The target was a VOC domain-containing protein.

Target sequence: MEIVDLRLKTHDLEALRSFYDDLFDLALLDERDDEYFTVGAGETRLTFEQADPDEVYRYHFAFNIPNNQVAEANLWLASRVNLIEHNGEDVIEWESWNASALYFRDPVGNIVEFIARRSVDNDSDLPFSAQSIVRVSEIGLAVPDVPKAVAELKAALHLDVYDEMGDTFCALGSPRSLFIIVKEGHNWFPTSDTALTSPMTIGVRGEPEKTHVLSGSAYRIDVIAP

Starting minibinder sequence: DLLEMARARLVVQAWAEEKLAAEGVSASDVQMFFAPRESTPEILRFRVYIYDSDGLYAVLDLAFDVATGSVRLEAERRR

Modelled complex:
């Protein structure tokens, strides 16, 4: 499974366009003033759509980065954003995932992550830049009933369990792209920010083409043929 | 230069916090973003997002002069 399209809502489109296009230097692929913009995050088209300015939209997603560039990415991010520390460290090691991660917030409070996954062969000999991002490799799904959502997604999308913790957390997919299923109202690690159910559309590569709407949520998943 | 950027970020953060305090603003969070496309080696530019309990309160465009260590407000937007 690979996430090739991610469409999210925002209450402040200008703030996010300024951040992802101008400050982060992601390639602007498409836009319509006051309605949406799309940037290239490696293989993923990332779209933000202007929505109700009075609503709260809260997402978590991760950009995959080259395995050999964690230290360079740390410096690149530290000059650009306020990195979220855990136990006094910017870089968080996920030993069971064989991964290293860095976390920050964007201007509307989305929890954004850079993650290097040593199980994925993607080293780079180019200087680290926004163009080093490989894809969106994680998207968080806050749900009221994690076991139920997991069972539904496994049946609909034929996904494997990558990791799980009790009945409040499950990662579905592979190291290339994961759905991070969490119980609504729990915190997005490493923060104390709560996981909210916010509308999104996720495009994943696969066959046959289909659409699945996750029961009891505003999550649409489109399977898109190669 | 990492030390120069670290110094600039500390000074800009302090400037923004002092401005908020002088205005009586109770900020719940302040997020500061470097603007590389709008910056030069001599002038480092930052976009600073200020939040209160109701959400985004203000956005400040701040310029840090590397030679003098001074901060200038170039633009602002308020709720």
């Amino acid at each position: 499974m690979e996430i090739v399209d991610l469409r999210l809502k925002t209450h402040d489109l200008e703030a996010l366009r300024s951040f992802y296009d101008d400050l982060f230097d992601l390639a602007l692929l498409d836009e319509r003033d006051d309605e949406y913009f799309t940037v290239g995050a490696g293989e993923t088209r990332l779209t933000f759509e202007q929505a109700d300015p009075d609503e709260v939209y809260r997402y978590h997603f991760a950009f995959n980065i080259p395995n050999n560039q964690v230290a360079e990415a740390n410096l690149w991010l530290a000059s650009r954003v306020n990195l979220i520390e855990h136990n006094g460290e910017d870089v968080i090691e996920w030993e069971s995932w064989n991964a290293s991660a860095l976390y920050f917030r964007d201007p509307v409070g989305n929890i954004v992550e850079f993650i290097a996954r040593r199980s994925v062969d993607n080293d780079s000999d180019l200087p680290f830049s926004a163009q080093s991002i490989v894809r969106v490799s994680e998207i968080g799904l806050a749900v009221p009933d994690v076991p139920k959502a997991v069972a539904e997604l496994k049946a609909a999308l034929h996904l494997d369990v990558y990791d799980e913790m009790g009945d409040t957390f499950c990662a579905l997919g592979s190291p290339r792209s994961l759905f991070i299923i969490v119980k609504e109202g729990h915190n997005w690690f490493p923060t104390s920010d709560t996981a909210l159910t916010s509308p999104m559309t996720i495009g994943v590569r696969g066959e046959p083409e289909k659409t699945h709407v996750l029961s009891g949520s505003a999550y649409r998943i489109d399977v898109i043929a190669p | 230069d990492l030390l120069e950027m670290a110094r600039a970020r500390l000074v800009v953060q302090a400037w923004a916090e002092e401005k908020l305090a002088a205005e009586g603003v109770s900020a719940s969070d302040v997020q500061m973003f470097f603007a590389p496309r709008e910056s030069t080696p001599e002038i480092l530019r930052f976009r600073v997002y200020i939040y209160d309990s109701d959400g985004l309160y203000a956005v400040l465009d701040l310029a840090f002069d590397v030679a003098t260590g001074s901060v200038r407000l170039e633009a602002e937007r308020r709720r």

All structures and binding effects described here were predicted by computer, and none was measured.

## Round 1: Phe33 and Ala35

The binder's first strand received two mutations, phenylalanine 33 to leucine and alanine 35 to leucine. Phe33 had nestled among the target's Phe19, Leu23, Val81, Asp106 and Pro107, while Ala35 only grazed Leu23. Predicted binding was greatly reduced, leaving the starting design as the current lead. The variant had no reliable placement on the target. Losing the aromatic ring was a plausible cause, although the two mutations were not separated.

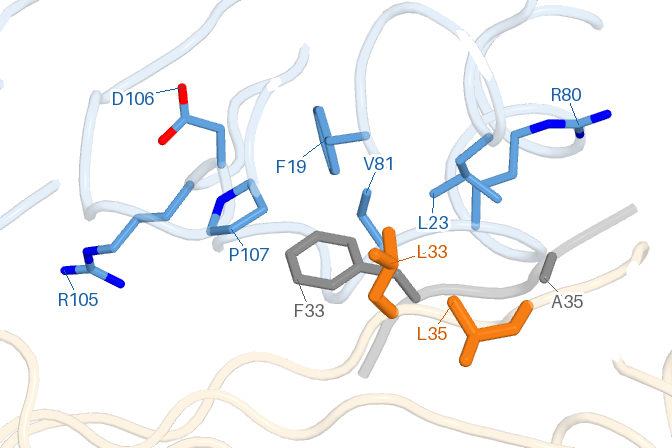
Phenylalanine 33 to leucine and alanine 35 to leucine, with old side chains gray, new ones orange, and target residues including Phe19, Leu23 and Pro107 blue. The close-ups each come from a single predicted structure, whose polar contacts are dashed; the text goes by what most predictions agree on, which may be fewer bonds.

## Round 2: Met5

Methionine 5 to leucine changed a residue in the binder's first helix that rested against target Ser79. The result was a poorer predicted binder and was discarded. Its bound position was uncertain; a branched side chain may have fitted less easily than flexible methionine.

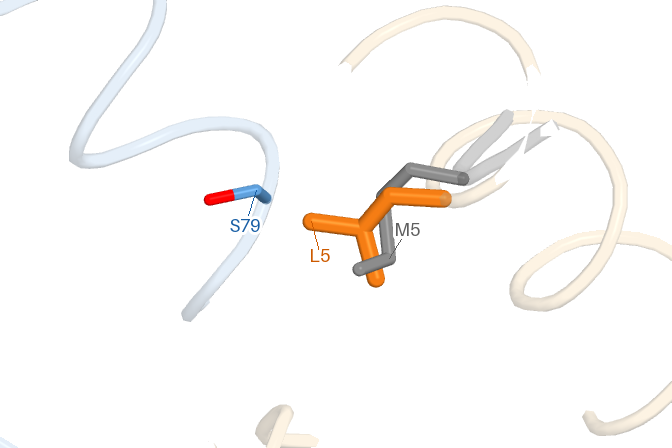
Methionine 5 to leucine near target Ser79, with the variant overlaid on the earlier pose.

## Round 3: Arg47

In the binder's second strand, arginine 47 to threonine replaced a side chain that hydrogen-bonded to target Ser18. The modelled interaction became much stronger, and this variant became the current lead.

Thr47 made no lasting contact with the target. Elsewhere, binder Asp29 formed a salt bridge with target Arg105, which binder Phe33 now also touched. Binder Arg37 lost its hydrogen bond to the target's Asp21 backbone and its salt bridge with target Asp25. The benefit was probably indirect: a short residue suited to strands may have let its neighbors settle better.

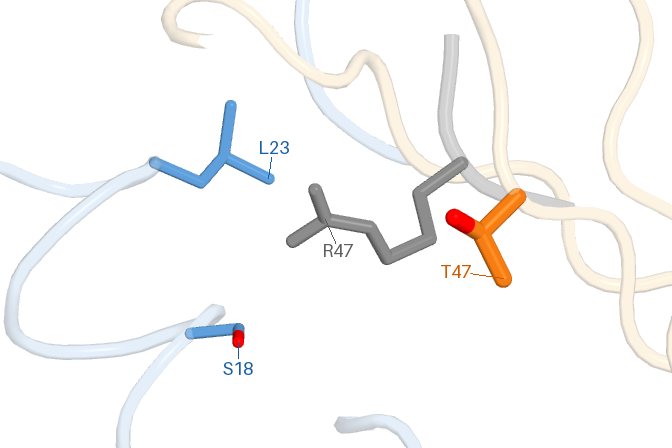
Arginine 47 to threonine, with target Ser18 and Leu23.

## Round 4: Met5

Methionine 5 to valine altered the binder's helical contact with target Ser79. The mutation was predicted to impair binding severely and was dropped. Val5 still reached Ser79, and binder Arg37 regained its lost contacts. However, the salt bridge to target Arg105 disappeared, as did hydrogen bonds to target Ser79 and Asn82. As with leucine, branching may have disturbed how the helix sat.

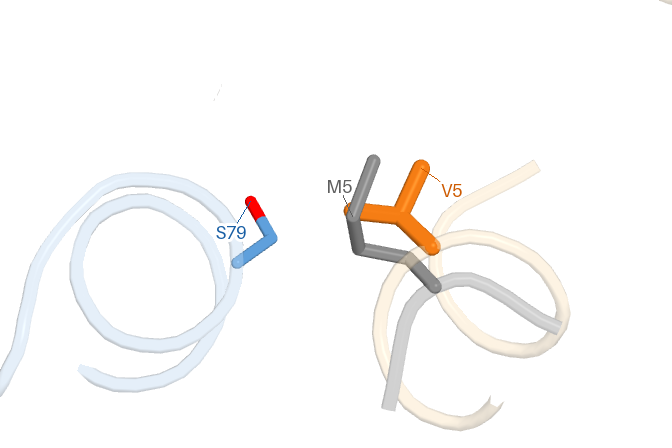
Methionine 5 to valine beside target Ser79.

## Round 5: Phe33

Phenylalanine 33 to threonine changed the binder strand residue lying against target Phe19, Leu23, Val81, Arg105, Asp106 and Pro107. Expected affinity fell sharply, so the current lead stayed. No dependable bound arrangement emerged, probably because small, polar threonine could not cover this largely hydrophobic patch.

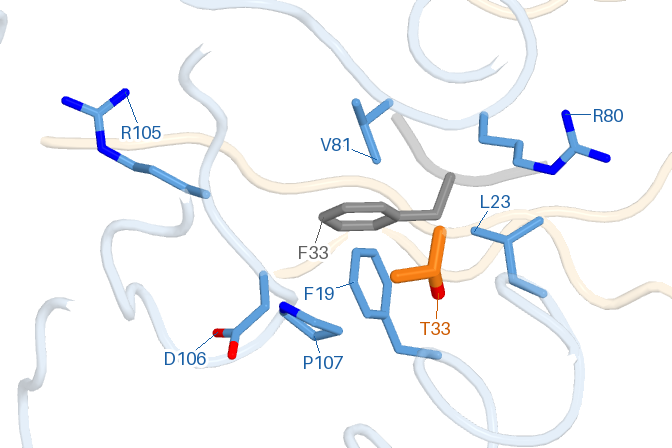
Phenylalanine 33 to threonine among target residues including Phe19, Val81 and Pro107.

## Round 6: Gln31

Also in the binder's first strand, glutamine 31 to isoleucine replaced a residue that only brushed target Asn82 and Arg105. This made a far poorer predicted binder, which was set aside. It could not be placed with confidence, and such light original contacts did not explain so large a loss.

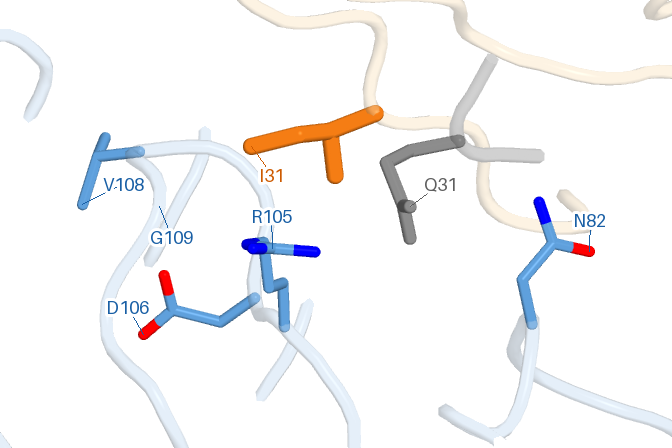
Glutamine 31 to isoleucine, with target residues including Asn82, Arg105 and Asp106.

## Round 7: Tyr49

Tyrosine 49 to lysine exchanged a ring in the binder's second strand that leaned on target Pro107. The modelled interaction got much weaker, and Tyr49 was kept. Lys49 still touched Pro107 and even hydrogen-bonded to its backbone, but binder Arg9 and Val30 lost hydrogen bonds to target Ser79 and Asn82, respectively. A flexible, charged chain seemed a poor substitute for an aromatic face against proline.

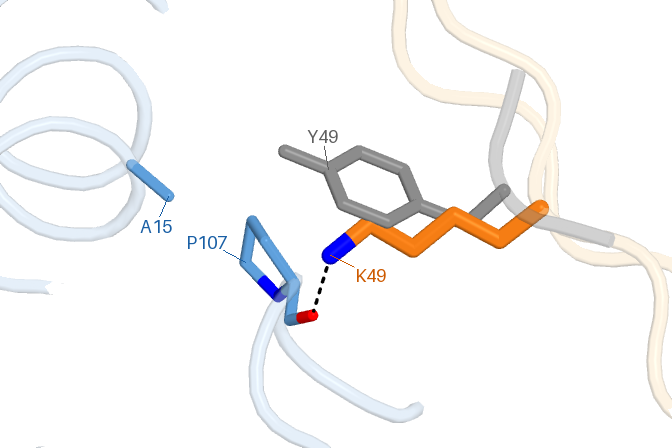
Tyrosine 49 to lysine near target Ala15 and Pro107.

## Round 8: Gln13 and Phe33

This round combined glutamine 13 to asparagine, in the binder's first helix, with phenylalanine 33 to threonine. Gln13 had hydrogen-bonded to target Asn82, and Phe33 had covered the patch around target Phe19. The pair was predicted to impair binding heavily and was not retained. No convincing pose was found. Because Thr33 alone had done the same, the round revealed little about Asn13.

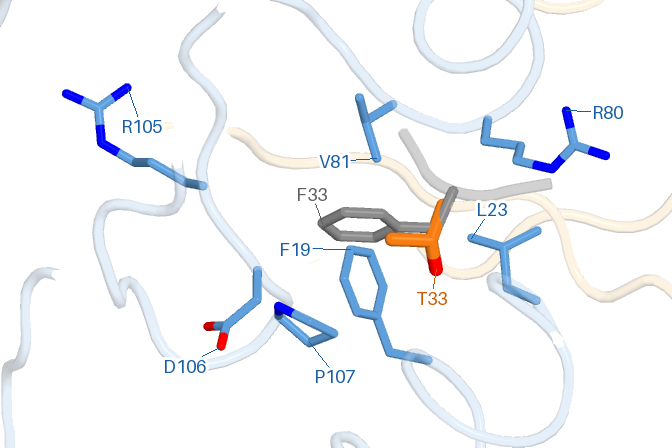
Phenylalanine 33 to threonine, with target residues including Phe19, Leu23 and Val81.

## Round 9: Arg7 and Gln13

Arginine 7 to alanine and glutamine 13 to asparagine were made together in the binder's first helix. Arg7 had no persistent target contact, whereas Gln13 hydrogen-bonded to target Asn82. Predicted binding improved greatly, and both mutations joined Thr47 in the current lead.

Ala7 made no stable contact either, and Asn13 only skimmed Asn82. The binder shifted, bringing its Leu2 against target Glu72, Leu75 and Trp76. Binder Met5 left target Ser79, and binder Arg9 gave up some contact with target Ser79 and Val81. The new, largely hydrophobic packing may have outweighed those losses, but neither mutation could be credited alone.

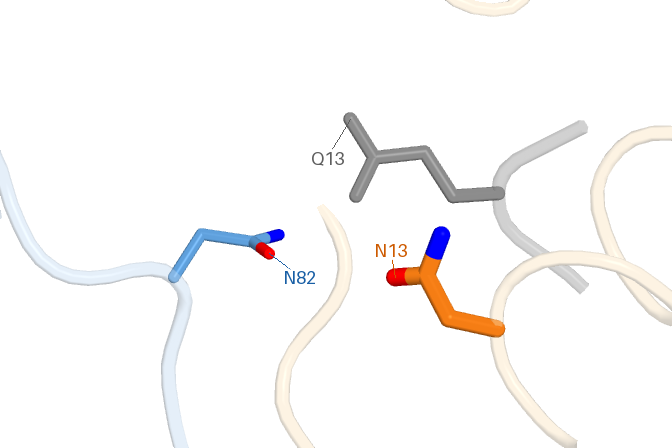
Glutamine 13 to asparagine beside target Asn82.

## Round 10: Arg37

In a binder loop, arginine 37 to valine replaced the salt-bridge partner of target Asp22. Predicted binding was essentially unchanged, and the current lead kept Arg37. Val37 found no regular partner and binder Tyr49 lost its hydrogen bond to Asp22, while binder Asn13 gained one to target Asn82. The salt bridge may have been worth little, as is common near solvent, or the new bond may have compensated.

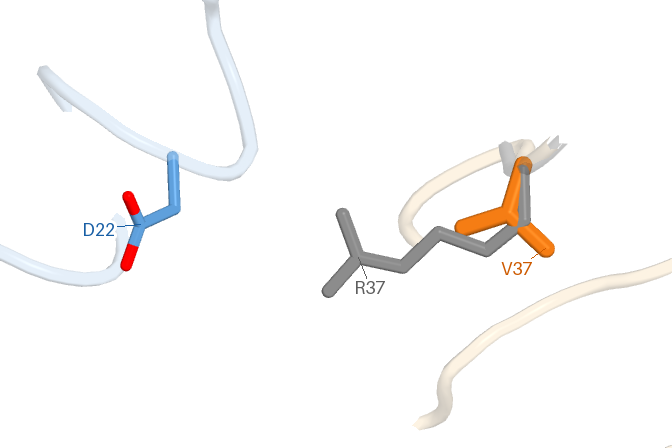
Arginine 37 to valine near target Asp22.

## Round 11: Phe34

Phenylalanine 34 to alanine shortened a residue in the binder's first strand that met target Arg80 through both packing and a backbone-to-backbone hydrogen bond. The mutation was expected to reduce affinity substantially and was not kept. Ala34 preserved the hydrogen bond but lost the packing, suggesting that the ring itself mattered. Extra contacts from binder Arg9 did not make up the difference.

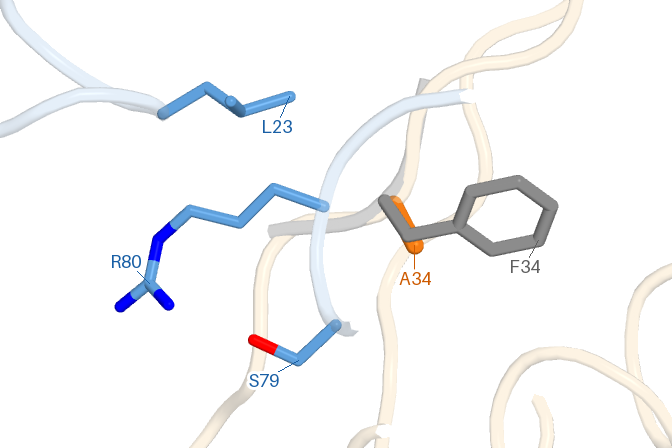
Phenylalanine 34 to alanine, with target Leu23, Ser79 and Arg80.

## Round 12: Phe33 and Arg37

Phenylalanine 33 to glutamine was paired with arginine 37 to tyrosine. In the current lead, Phe33 touched target Phe19, Val81, Asp106 and Pro107, and Arg37 paired with target Asp22. A much poorer predicted binder resulted, and neither mutation was carried forward. Gln33 reached only Phe19 and Pro107, and Tyr37 did not engage the target consistently. Since the salt bridge had been dispensable in round 10, the polar replacement of Phe33 was the likelier cause.

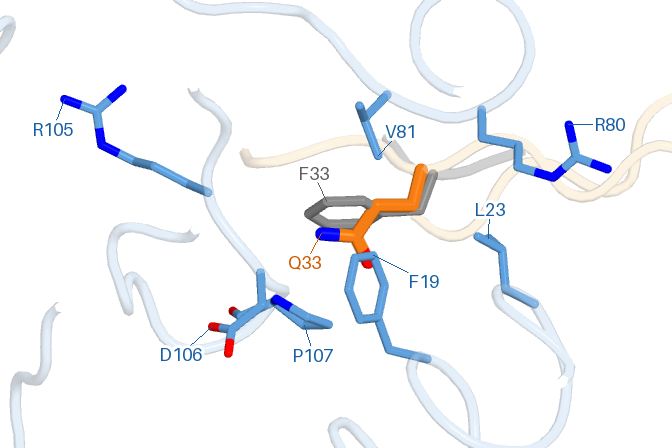
Phenylalanine 33 to glutamine among target residues including Phe19, Val81, Asp106 and Pro107.

## Round 13: Asn13 and Tyr51

The binder received asparagine 13 to arginine in its first helix and tyrosine 51 to phenylalanine in its second strand. Asn13 had lightly touched target Asn82, and Tyr51 had rested on target Ala15 and Pro107. The modelled interaction weakened dramatically, leaving the current lead in place. Without a trustworthy pose or separate variants, the effects of the bulky arginine and the missing hydroxyl could not be told apart.

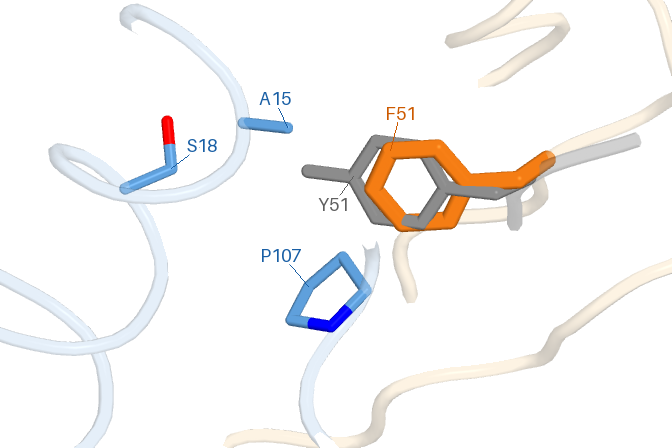
Tyrosine 51 to phenylalanine overlaid on the earlier pose, with target Ala15, Ser18 and Pro107.

## Round 14: Phe34

Phenylalanine 34 to serine put a small polar residue where the binder's strand lay against target Arg80 and bonded to its backbone. Predicted binding was strongly reduced, so Phe34 stayed. Like alanine, serine held the backbone hydrogen bond without the packing, again suggesting a need for a large side chain.

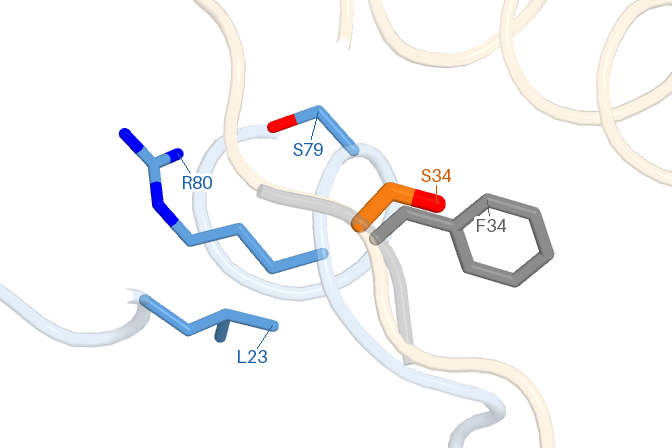
Phenylalanine 34 to serine near target Leu23, Ser79 and Arg80.

## Round 15: Arg9 and Phe33

Arginine 9 to leucine, in the binder's first helix, accompanied phenylalanine 33 to isoleucine. Arg9 had hydrogen-bonded to target Asn82 and the backbones of target Ala78 and Val81, and touched Ser79; Phe33 had occupied the patch around target Phe19. Together they were expected to reduce affinity greatly, and both were dropped.

Leu9 lay against target Arg80, Val81 and Asn82, but its side chain could not form hydrogen bonds. Ile33 retained only target Phe19 and Pro107. Either loss, or both, could have been responsible.

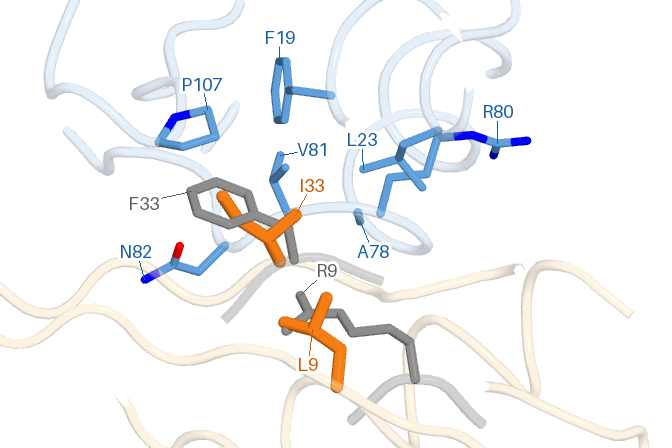
Arginine 9 to leucine and phenylalanine 33 to isoleucine, with target residues including Phe19, Ala78, Val81 and Asn82.

## Round 16: Met32 and Phe33

Methionine 32 to glutamine and phenylalanine 33 to methionine changed neighbors in the binder's first strand. Met32 had scarcely reached target Asn82, while Phe33 contacted target Phe19, Val81, Asp106 and Pro107. The variant was a far poorer predicted binder and did not replace the current lead. Gln32 had no sustained target contact, and Met33 kept all of the ring's partners except Val81. Methionine may have lacked the ring's flat, rigid shape, though Gln32 could also have contributed.

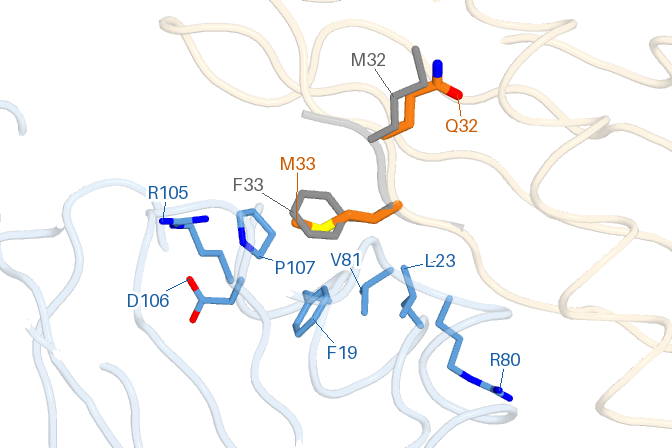
Methionine 32 to glutamine and phenylalanine 33 to methionine, with target residues including Phe19, Val81 and Pro107.

## The final design

The best design came from round 9 and was a far better predicted binder than the start, with a confidently modelled interface. It carried arginine 7 to alanine, glutamine 13 to asparagine and arginine 47 to threonine.

Final sequence: DLLEMAAARLVVNAWAEEKLAAEGVSASDVQMFFAPRESTPEILRFTVYIYDSDGLYAVLDLAFDVATGSVRLEAERRR

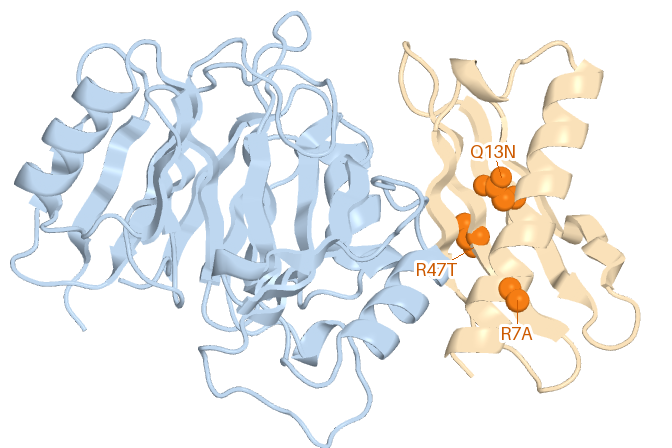
The final complex, with the target pale blue, the binder pale orange and the mutated side chains as orange spheres.

The predictions favored aromatic side chains on the binder's strands: Phe33 against target Phe19, Val81 and Pro107, Phe34 against target Arg80, and Tyr49, which ended beside target Ser18 and Asp22. The final model also placed binder Leu2 against target Leu75 and Trp76, binder Tyr51 against target Ala15 and Pro107, and binder Arg9 in hydrogen bonds with the target backbone, although none of these was tested alone. The charge at binder position 37 appeared optional.

Predicted gains came with shorter side chains at binder position 47 and at positions 7 and 13 together, apparently by letting other residues fit better. The predictions argued against replacing Phe33 with a nonaromatic residue, shrinking Phe34, or placing lysine at 49, isoleucine at 31, or leucine or valine at 5.